# Side-chain swaps in a minibinder for a LytTR family protein

The target is a LytTR family DNA-binding domain-containing protein from Lacticaseibacillus, possibly a single domain of it.

Target sequence: MKIELHIDPNVAPEHADVYVQALTPPLQTALDQLGQVDQQWWGYQDKQIIPLDLRHLSLIRASDDTVTAYRVGGGPVQLRERLYQLEAALPSNFIRVSKGEIVNGDSIDHLSVGLNGLINIAMQDGQVAMVSRRYMRSLKERLGL

Starting binder, 92 residues: EEEEYKLLKKAARGEPLTEEEVKRALRIFREKRQDRFFGERSREAVAKFLESDDPSEEIKEEFAKHARRRARIFLFLREVFEEEEEEKKKKQ

Co-folded model of the target and the binder:
Amino acid sequence: MKIELHIDPNVAPEHADVYVQALTPPLQTALDQLGQVDQQWWGYQDKQIIPLDLRHLSLIRASDDTVTAYRVGGGPVQLRERLYQLEAALPSNFIRVSKGEIVNGDSIDHLSVGLNGLINIAMQDGQVAMVSRRYMRSLKERLGL
Amino acid sequence: EEEEYKLLKKAARGEPLTEEEVKRALRIFREKRQDRFFGERSREAVAKFLESDDPSEEIKEEFAKHARRRARIFLFLREVFEEEEEEKKKKQ
């Protein structure tokens, strides 16, 4: 792949345009790493600002006016980003499974089928997410099914 | 194919894998786009195992946990989606 670097102190927002014939797993990994350069995520809990470790997030849930990140081995923290912003900026292992939930693929424990035929995702921290019907197609496509 | 499913099912049960089976399982995971589903923790567990000439029991266990989880998730979702496609065809 040919890469051309352009350094411009006036660029805003910082961006990269990538043109390929196909998206391969190695390429997706490289794009995730590029998107995380200089990215720092923050959580808010009891008037404290906590640096957020994406590796150990369980899931992110929107409810009413709040967006909450649940952590494997930690308590919940509030986020100031909306789900659509998180979906666009987080690495590809963060998967939106419904209007209100994004799960971390690295923190999934197991899957099951609910009474309505929809997929339930049991997280390693005990949280359970449900894949909505609208998001089933996206999940299938992500797995190459 | 059927041989891929036999290997993935072995991994899902937590059975020990030979070095050749590990290499083959990793190739299958890459081909099935599971890297899009799993992030840095999974990649680290795999890398630690592959970079070790004589991995410790802790490194072996961490790799086995991630391999088992990957296999179980993939097999479950494939069965769910294939079953839904077959039911649609029968009802049409």
């Amino acid at each position: 792949m040919k890469i051309e670097l352009h350094i411009d102190p006036n660029v805003a927002p910082e961006h990269a345009d990538v043109y390929v014939q196909a998206l391969t797993p190695p390429l997706q990994t490289a794009l995730d790493q590029l998107g995380q350069v200089d990215q720092q995520w923050w959580g808010y809990q009891d008037k404290q600002i906590i640096p957020l470790d994406l590796r150990h997030l369980s899931l992110i849930r929107a409810s009413d006016d709040t967006v909450t990140a649940y952590r494997v081995g930690g308590g919940p923290v509030q986020l100031r980003e909306r789900l659509y912003q998180l979906e666009a900026a987080l690495p590809s292992n963060f998967i939106r499974v419904s209007k209100g939930e994004i799960v971390n693929g690295d923190s999934i424990d197991h899957l099951s089928v609910g009474l309505n035929g929809l997929i339930n995702i049991a997280m390693q921290d005990g949280q359970v997410a449900m894949v909505s019907r609208r998001y089933m197609r996206s999940l299938k496509e992500r797995l190459g099914l | 194919e059927e041989e891929e499913y036999k290997l993935l099912k072995k991994a899902a049960r937590g059975e020990p894998l030979t070095e050749e089976e590990v290499k083959r399982a990793l190739r299958i995971f890459r081909e099935k786009r599971q890297d899009r589903f799993f992030g840095e923790r999974s990649r680290e567990a795999v890398a630690k195992f592959l970079e070790s000439d004589d991995p410790s029991e802790e490194i072996k266990e961490e790799f086995a946990k991630h391999a088992r989880r990957r296999a179980r998730i993939f097999l479950f979702l494939r069965e769910v989606f294939e079953e839904e496609e077959e039911e649609k065809k029968k009802k049409q």

The target's site combines a hydrophobic surface, including I95, L111, I119 and L143, with a loop around D106. The binder meets it with its own loop and its third and fourth helices.

All structures and binding effects here are model predictions, not experimental findings. Every swap is made in the binder, and each variant is built on and compared with the best design so far.

## K32E/S42F

K32, in the second helix, grazes target L143. S42, in the third, hydrogen-bonds to target D106. Would you keep this variant or drop it?

Result: Drop it; predicted binding suffers. E32 still grazes L143, F42 only brushes D106, and binder R69 loses its bond to target G105. An aromatic ring may sit poorly beside aspartate, though the charge reversal could also contribute.

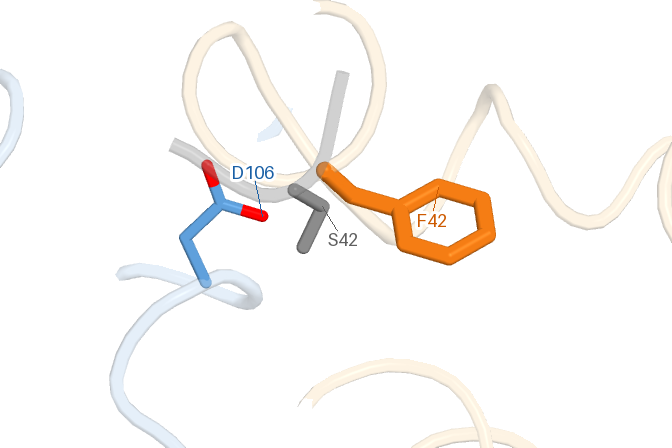
S42F beside target D106, with the old side chain gray, the new one orange and target residues blue. Each close-up shows one of several predicted models, with close polar atoms joined by dashes; a bond that most other predictions lack is treated as absent in the text.

## E40I/R43Y

In the third helix, E40 rests against target R55 and bonds through its backbone to D106, while R43 touches target T29. What does this variant do to binding?

Result: Predicted binding is reduced. Neither new residue holds a steady contact, and binder R41 loses some of its hold around target R55. This polar edge may favor charged side chains over hydrophobic ones.

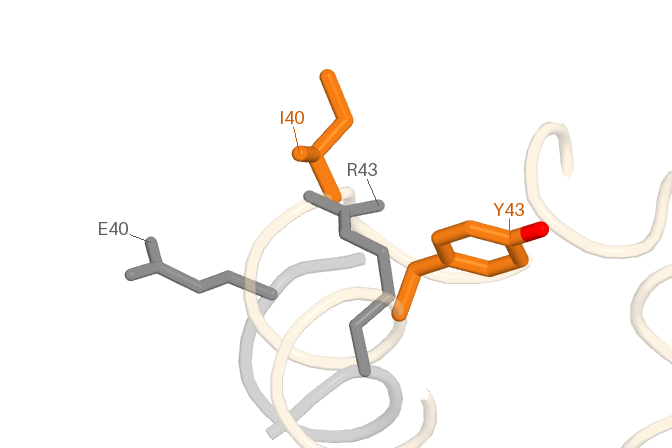
E40I/R43Y, with the old binder laid onto the new pose and no target residue close enough to draw.

## R69Y

R69, in the fourth helix, hydrogen-bonds to the target backbone at G105, D106 and I108. Is the R69Y variant a stronger binder?

Result: No, it is predicted to be weaker, and its placement is uncertain. A rigid, neutral ring is probably a poor substitute for a flexible, positive side chain that can reach backbone oxygens.

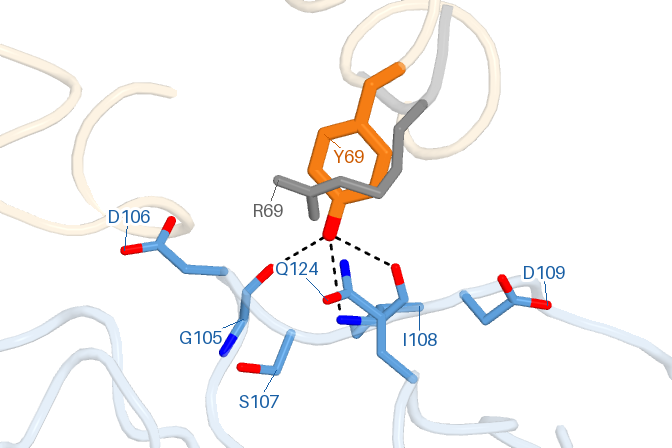
R69Y beside target G105 through D109 and Q124.

## S42P/E84D

S42 bonds to target D106, and E84, in the fourth helix, skims target M136. Is this variant one to keep?

Result: Drop it; modelled binding suffers. P42 only brushes D106, and D84 has no steady contact. Binder Q34 gains a bond to target L143, but E40 loses its contacts. Proline, lacking a backbone NH, may disturb the start of the helix.

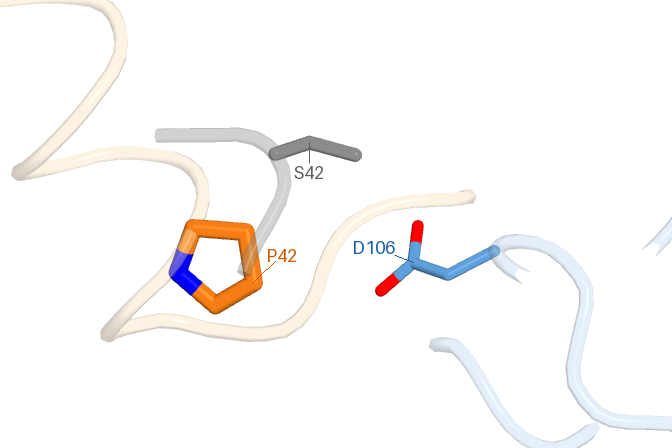
S42P beside target D106, with the old binder laid onto the new pose.

## F38H/R41N

Loop residue F38 lies against target G105. R41, in the third helix, touches target R55 and H56 and bonds to R55, D106 and S107. How would you summarise the effect on binding?

Result: Reduced binding is predicted. H38 makes only glancing contacts, and N41 keeps bonds to R55 and D106 but lets go of H56 and S107. Asparagine's shorter reach may matter, although neither swap is tested alone.

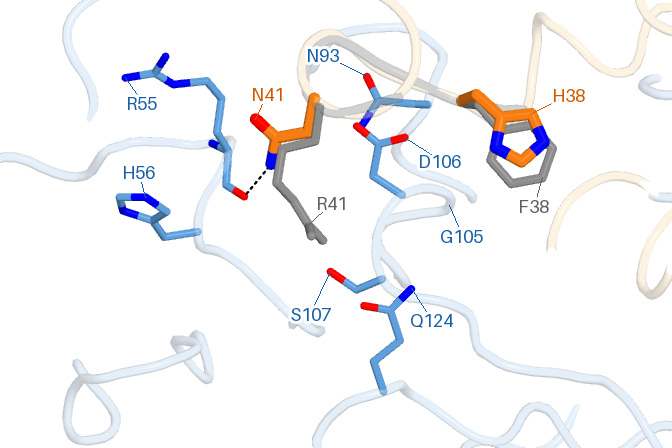
F38H/R41N near target R55, H56, N93 and G105 through S107.

## F37Y/I73W

Loop residue F37 nestles among target I95, G105, I108, L139 and L143. I73, in the fourth helix, meets target I108 and L111. Does this variant bind more strongly?

Result: No, it is predicted to be far weaker, with no reliable placement. Either an added hydroxyl or a bulky tryptophan could disrupt this closely fitted hydrophobic patch.

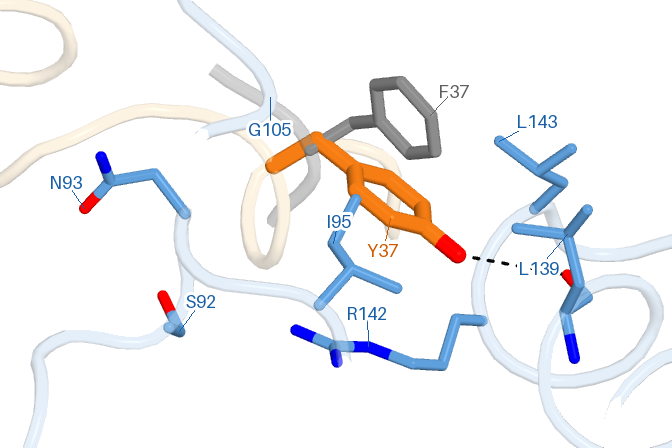
F37Y among target I95, G105, L139 and L143.

## F37Y/E40N

F37 fills that hydrophobic hollow, while E40 contacts target R55 and D106. Would you keep this pair?

Result: Drop it; predicted binding suffers badly, and the model cannot place the binder with confidence. Both F37Y variants fare very poorly, suggesting that the hollow resists a polar hydroxyl, though each carries another swap.

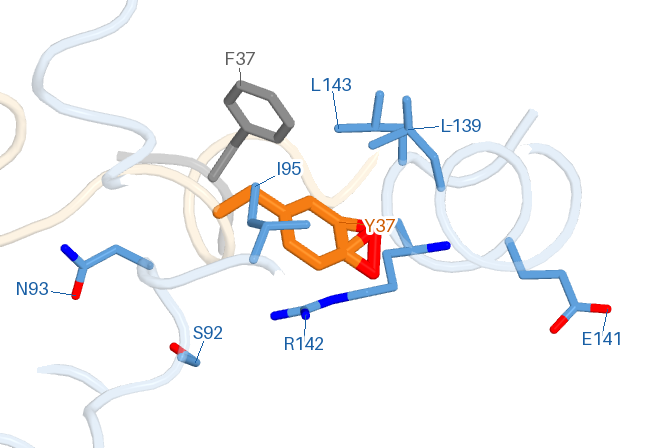
F37Y near target I95, L139, R142 and L143.

## R69V/E84M

R69 bonds to the backbone of the target's D106 loop, and E84 lightly touches target M136. What is the consequence for binding?

Result: Computed binding is greatly reduced, and no dependable pose emerges. Valine has neither arginine's reach nor its hydrogen-bond donors, making it the likelier cause.

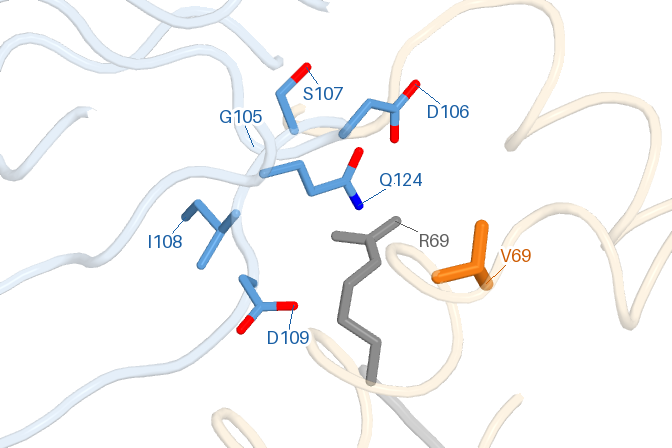
R69V near target G105 through D109, with the variant laid onto the earlier design's pose.

## G39S

G39, in the binder's loop, makes a backbone hydrogen bond to target D106. Is the G39S variant a stronger binder?

Result: Yes, it is predicted to be stronger, and it becomes the best design so far. S39 keeps the backbone bond, adds a side-chain bond to D106 and touches target N93. Binder R69 and R72 gain contacts with target D109, while E40 loses its contacts. A small hydroxyl apparently fits well beside the aspartate.

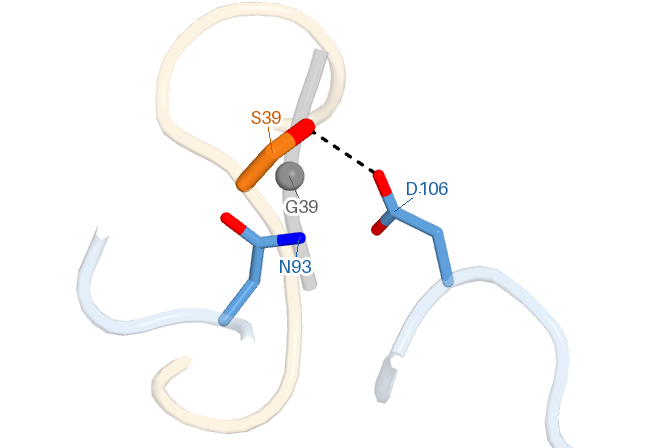
G39S beside target N93 and D106.

## F38V/S39E

F38 rests on target G105, and S39 engages target N93 and D106. Keep this variant or drop it?

Result: Drop it; modelled binding falls sharply, leaving the pose uncertain. Glutamate would put a negative charge beside D106, and valine's branching near the backbone might strain the loop.

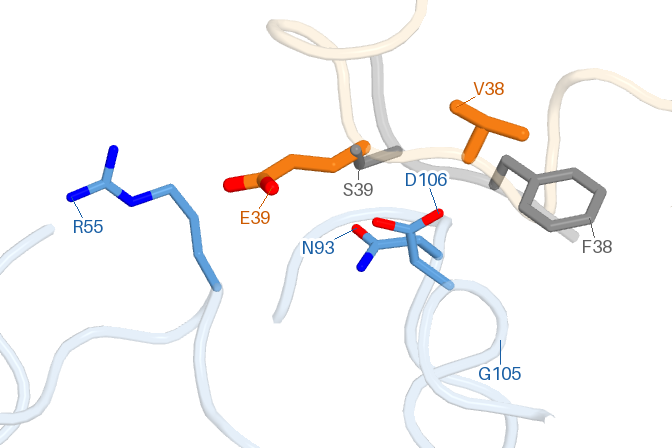
F38V/S39E near target R55, N93, G105 and D106.

## Q34L/F38I

In the current design, loop residue Q34 bonds to the backbone of target L143, and F38 lies on target G105. How does binding respond?

Result: Predicted binding is greatly reduced, without a trustworthy pose. Leucine cannot make glutamine's side-chain bond, and isoleucine branches as valine does. Either could be responsible.

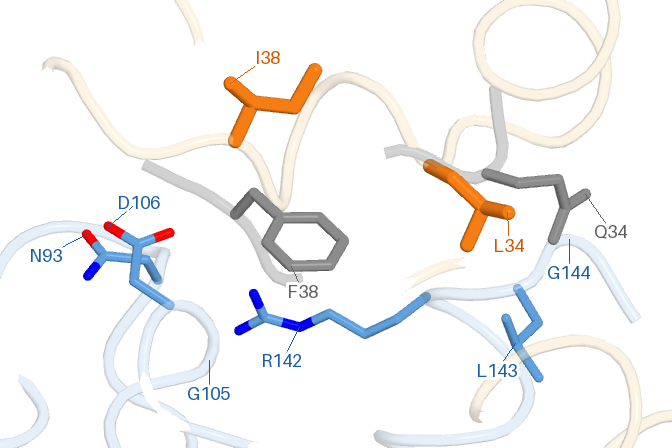
Q34L/F38I near target G105, D106 and L143, with the variant laid onto the earlier design's pose.

## S39N/R69N

S39 bonds to target D106. R69 now bonds to the target backbone at D106 and I108 and touches D109. Is this variant a stronger binder?

Result: No, it is predicted to be far weaker, and its position is unresolved. Asparagine may be too large at 39, too short at 69, or both.

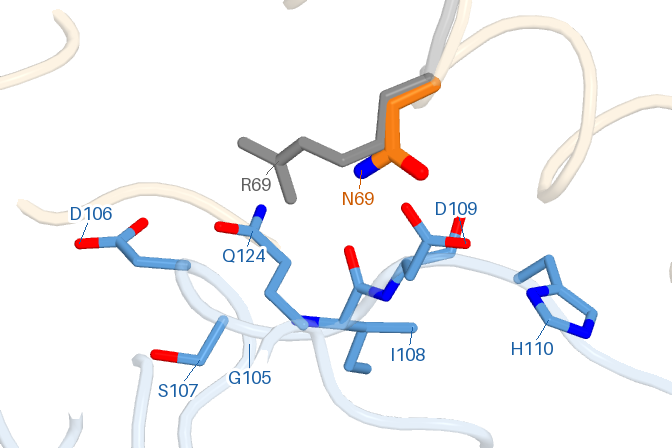
R69N near target G105 through H110, with the variant laid onto the earlier design's pose.

## S39N

S39 touches target N93 and holds D106 through both backbone and side chain. Would you keep S39N on its own?

Result: Drop it; predicted binding suffers badly. N39 retains the N93 contact and a side-chain bond to D106, but the backbone bond disappears. The larger residue probably displaces the loop, which could also account for the preceding result.

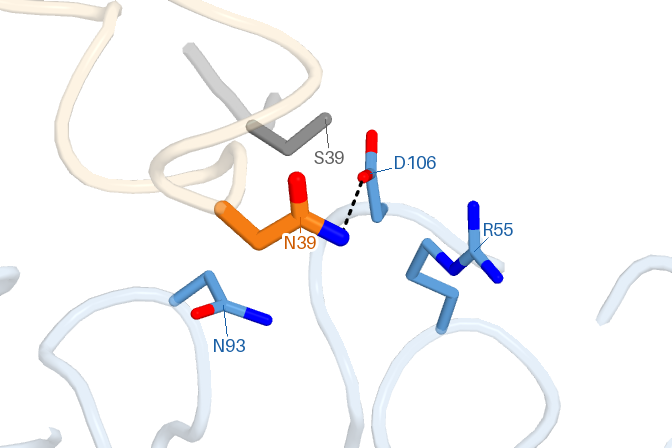
S39N beside target R55, N93 and D106.

## R69M

R69 reaches target D106, I108 and D109. How would you sum up the effect of R69M?

Result: Modelled binding is reduced. M69 makes no lasting target contact. Methionine is long and flexible, so length alone seems insufficient without a charged, hydrogen-bonding tip.

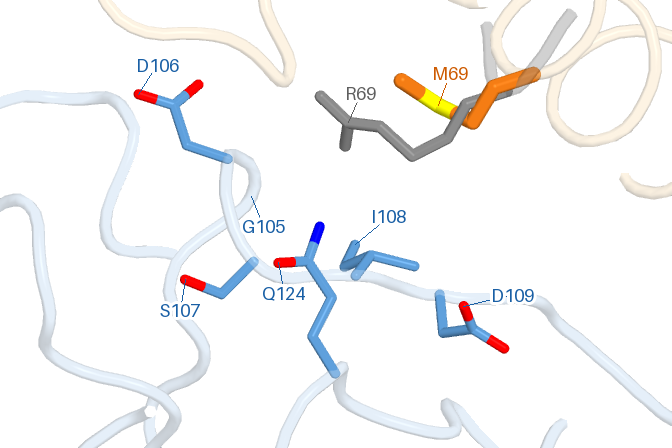
R69M near target G105 through D109 and Q124.

## F38L/K48A

F38 sits against target G105, while K48, in the third helix, has no steady target contact. Does this variant bind more strongly?

Result: Yes, it is predicted to be stronger, and both swaps carry forward. L38 only skims target N93, G105 and D106, and A48 makes no steady contact. Binder F37 shifts from target I95 and L139 toward G105, R72 gains target H110, and R69 loses its bond to D106. These contacts do not explain the gain or reveal which swap supplies it.

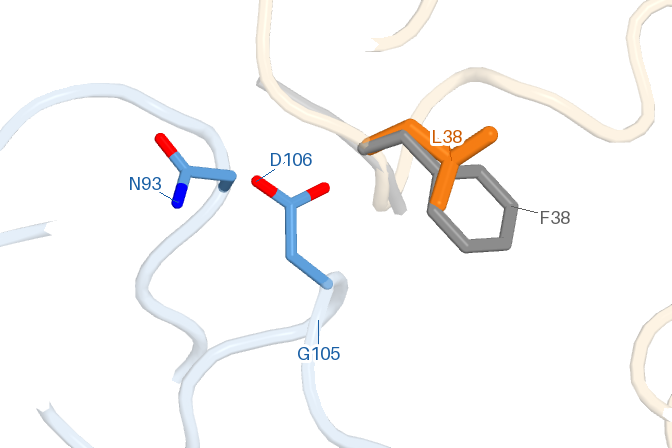
F38L beside target N93, G105 and D106.

## A45R/R69K

A45, in the third helix, has no steady target contact. R69 now rests against target D109 and Q124. Would you keep this variant or drop it?

Result: Keep it; predicted binding improves, and both swaps carry forward. K69 bonds to the backbone of target I108, while R45 grazes target Q28. Binder F37 regains I95 and L139, and R41 forms a salt bridge with target D32, though R72 loses its bonds to D109. Lysine preserves the positive, hydrogen-bonding tip, which probably suits this spot, but the credit cannot be divided between the swaps.

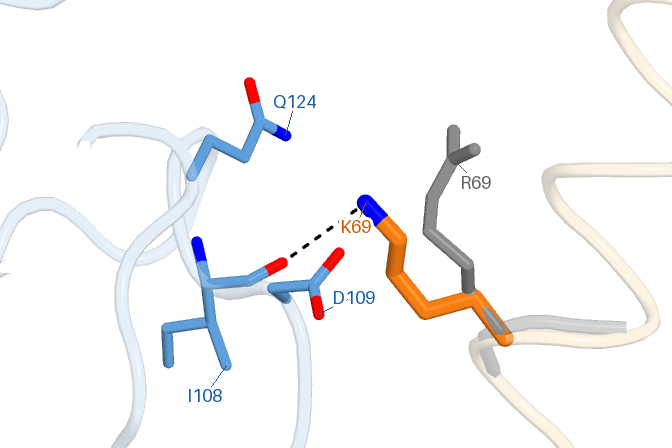
R69K near target I108, D109 and Q124, with the old binder laid onto the new pose.

## S42R/E44S

S42 bonds to target D106, and E44, in the same helix, has no steady target contact. What does this pair do to binding?

Result: Predicted binding is essentially unaltered, so the best design so far stays. R42 only brushes D106, and S44 skims target L23. The serine's bond therefore looks dispensable here, perhaps because arginine's charge suits the nearby aspartate.

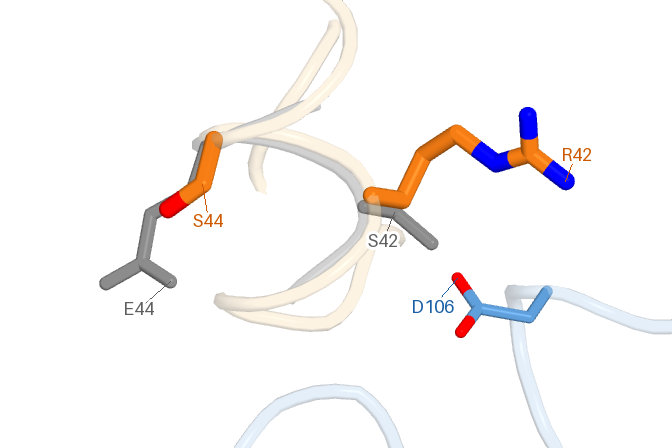
S42R/E44S with target D106.

## What this target wants from a binder

The best design overall carries F38L/G39S/A45R/K48A/R69K. It is predicted to bind far better than the start, with a confidently modelled interface.

Final binder: EEEEYKLLKKAARGEPLTEEEVKRALRIFREKRQDRFLSERSRERVAAFLESDDPSEEIKEEFAKHARKRARIFLFLREVFEEEEEEKKKKQ

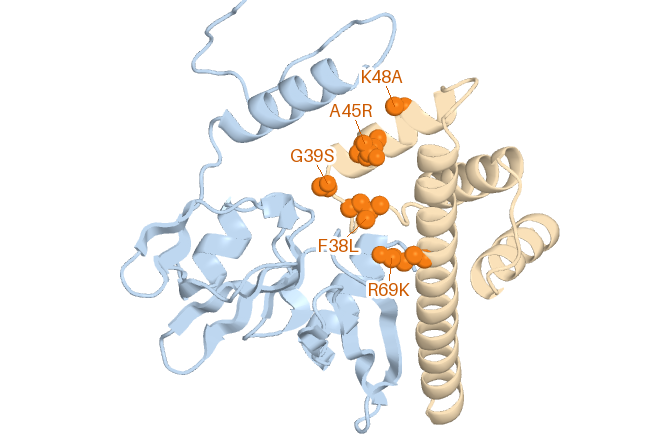
The whole final complex, with the target pale blue, the binder pale orange and side chains that differ from the start as orange spheres.

The predictions favor a hydrophobic core. Binder F37 sits among target I95, L139 and L143. Binder I73, F76, L77 and V80 cover the target surface around L111 and I119, and F81 meets K140 and L145. Of these binder positions, only 37 and 73 are varied, so the rest are supported by contacts alone.

Around that core, they favor well-fitted polar groups: serine at binder position 39 for target D106, and a long, positive side chain at 69 for the backbone of target I108. Binder R41 and E85 form salt bridges with target D32 and K140, while Q34 and R36 bond to the target backbone at L143 and R142. Leucine is accommodated at 38, and serine or arginine at 42.

The clearest things to avoid, by these predictions, are asparagine at 39 and uncharged replacements at 69. Paired swaps also argue, less firmly, against tyrosine at 37, valine or isoleucine at 38, glutamate at 39, and phenylalanine or proline at 42.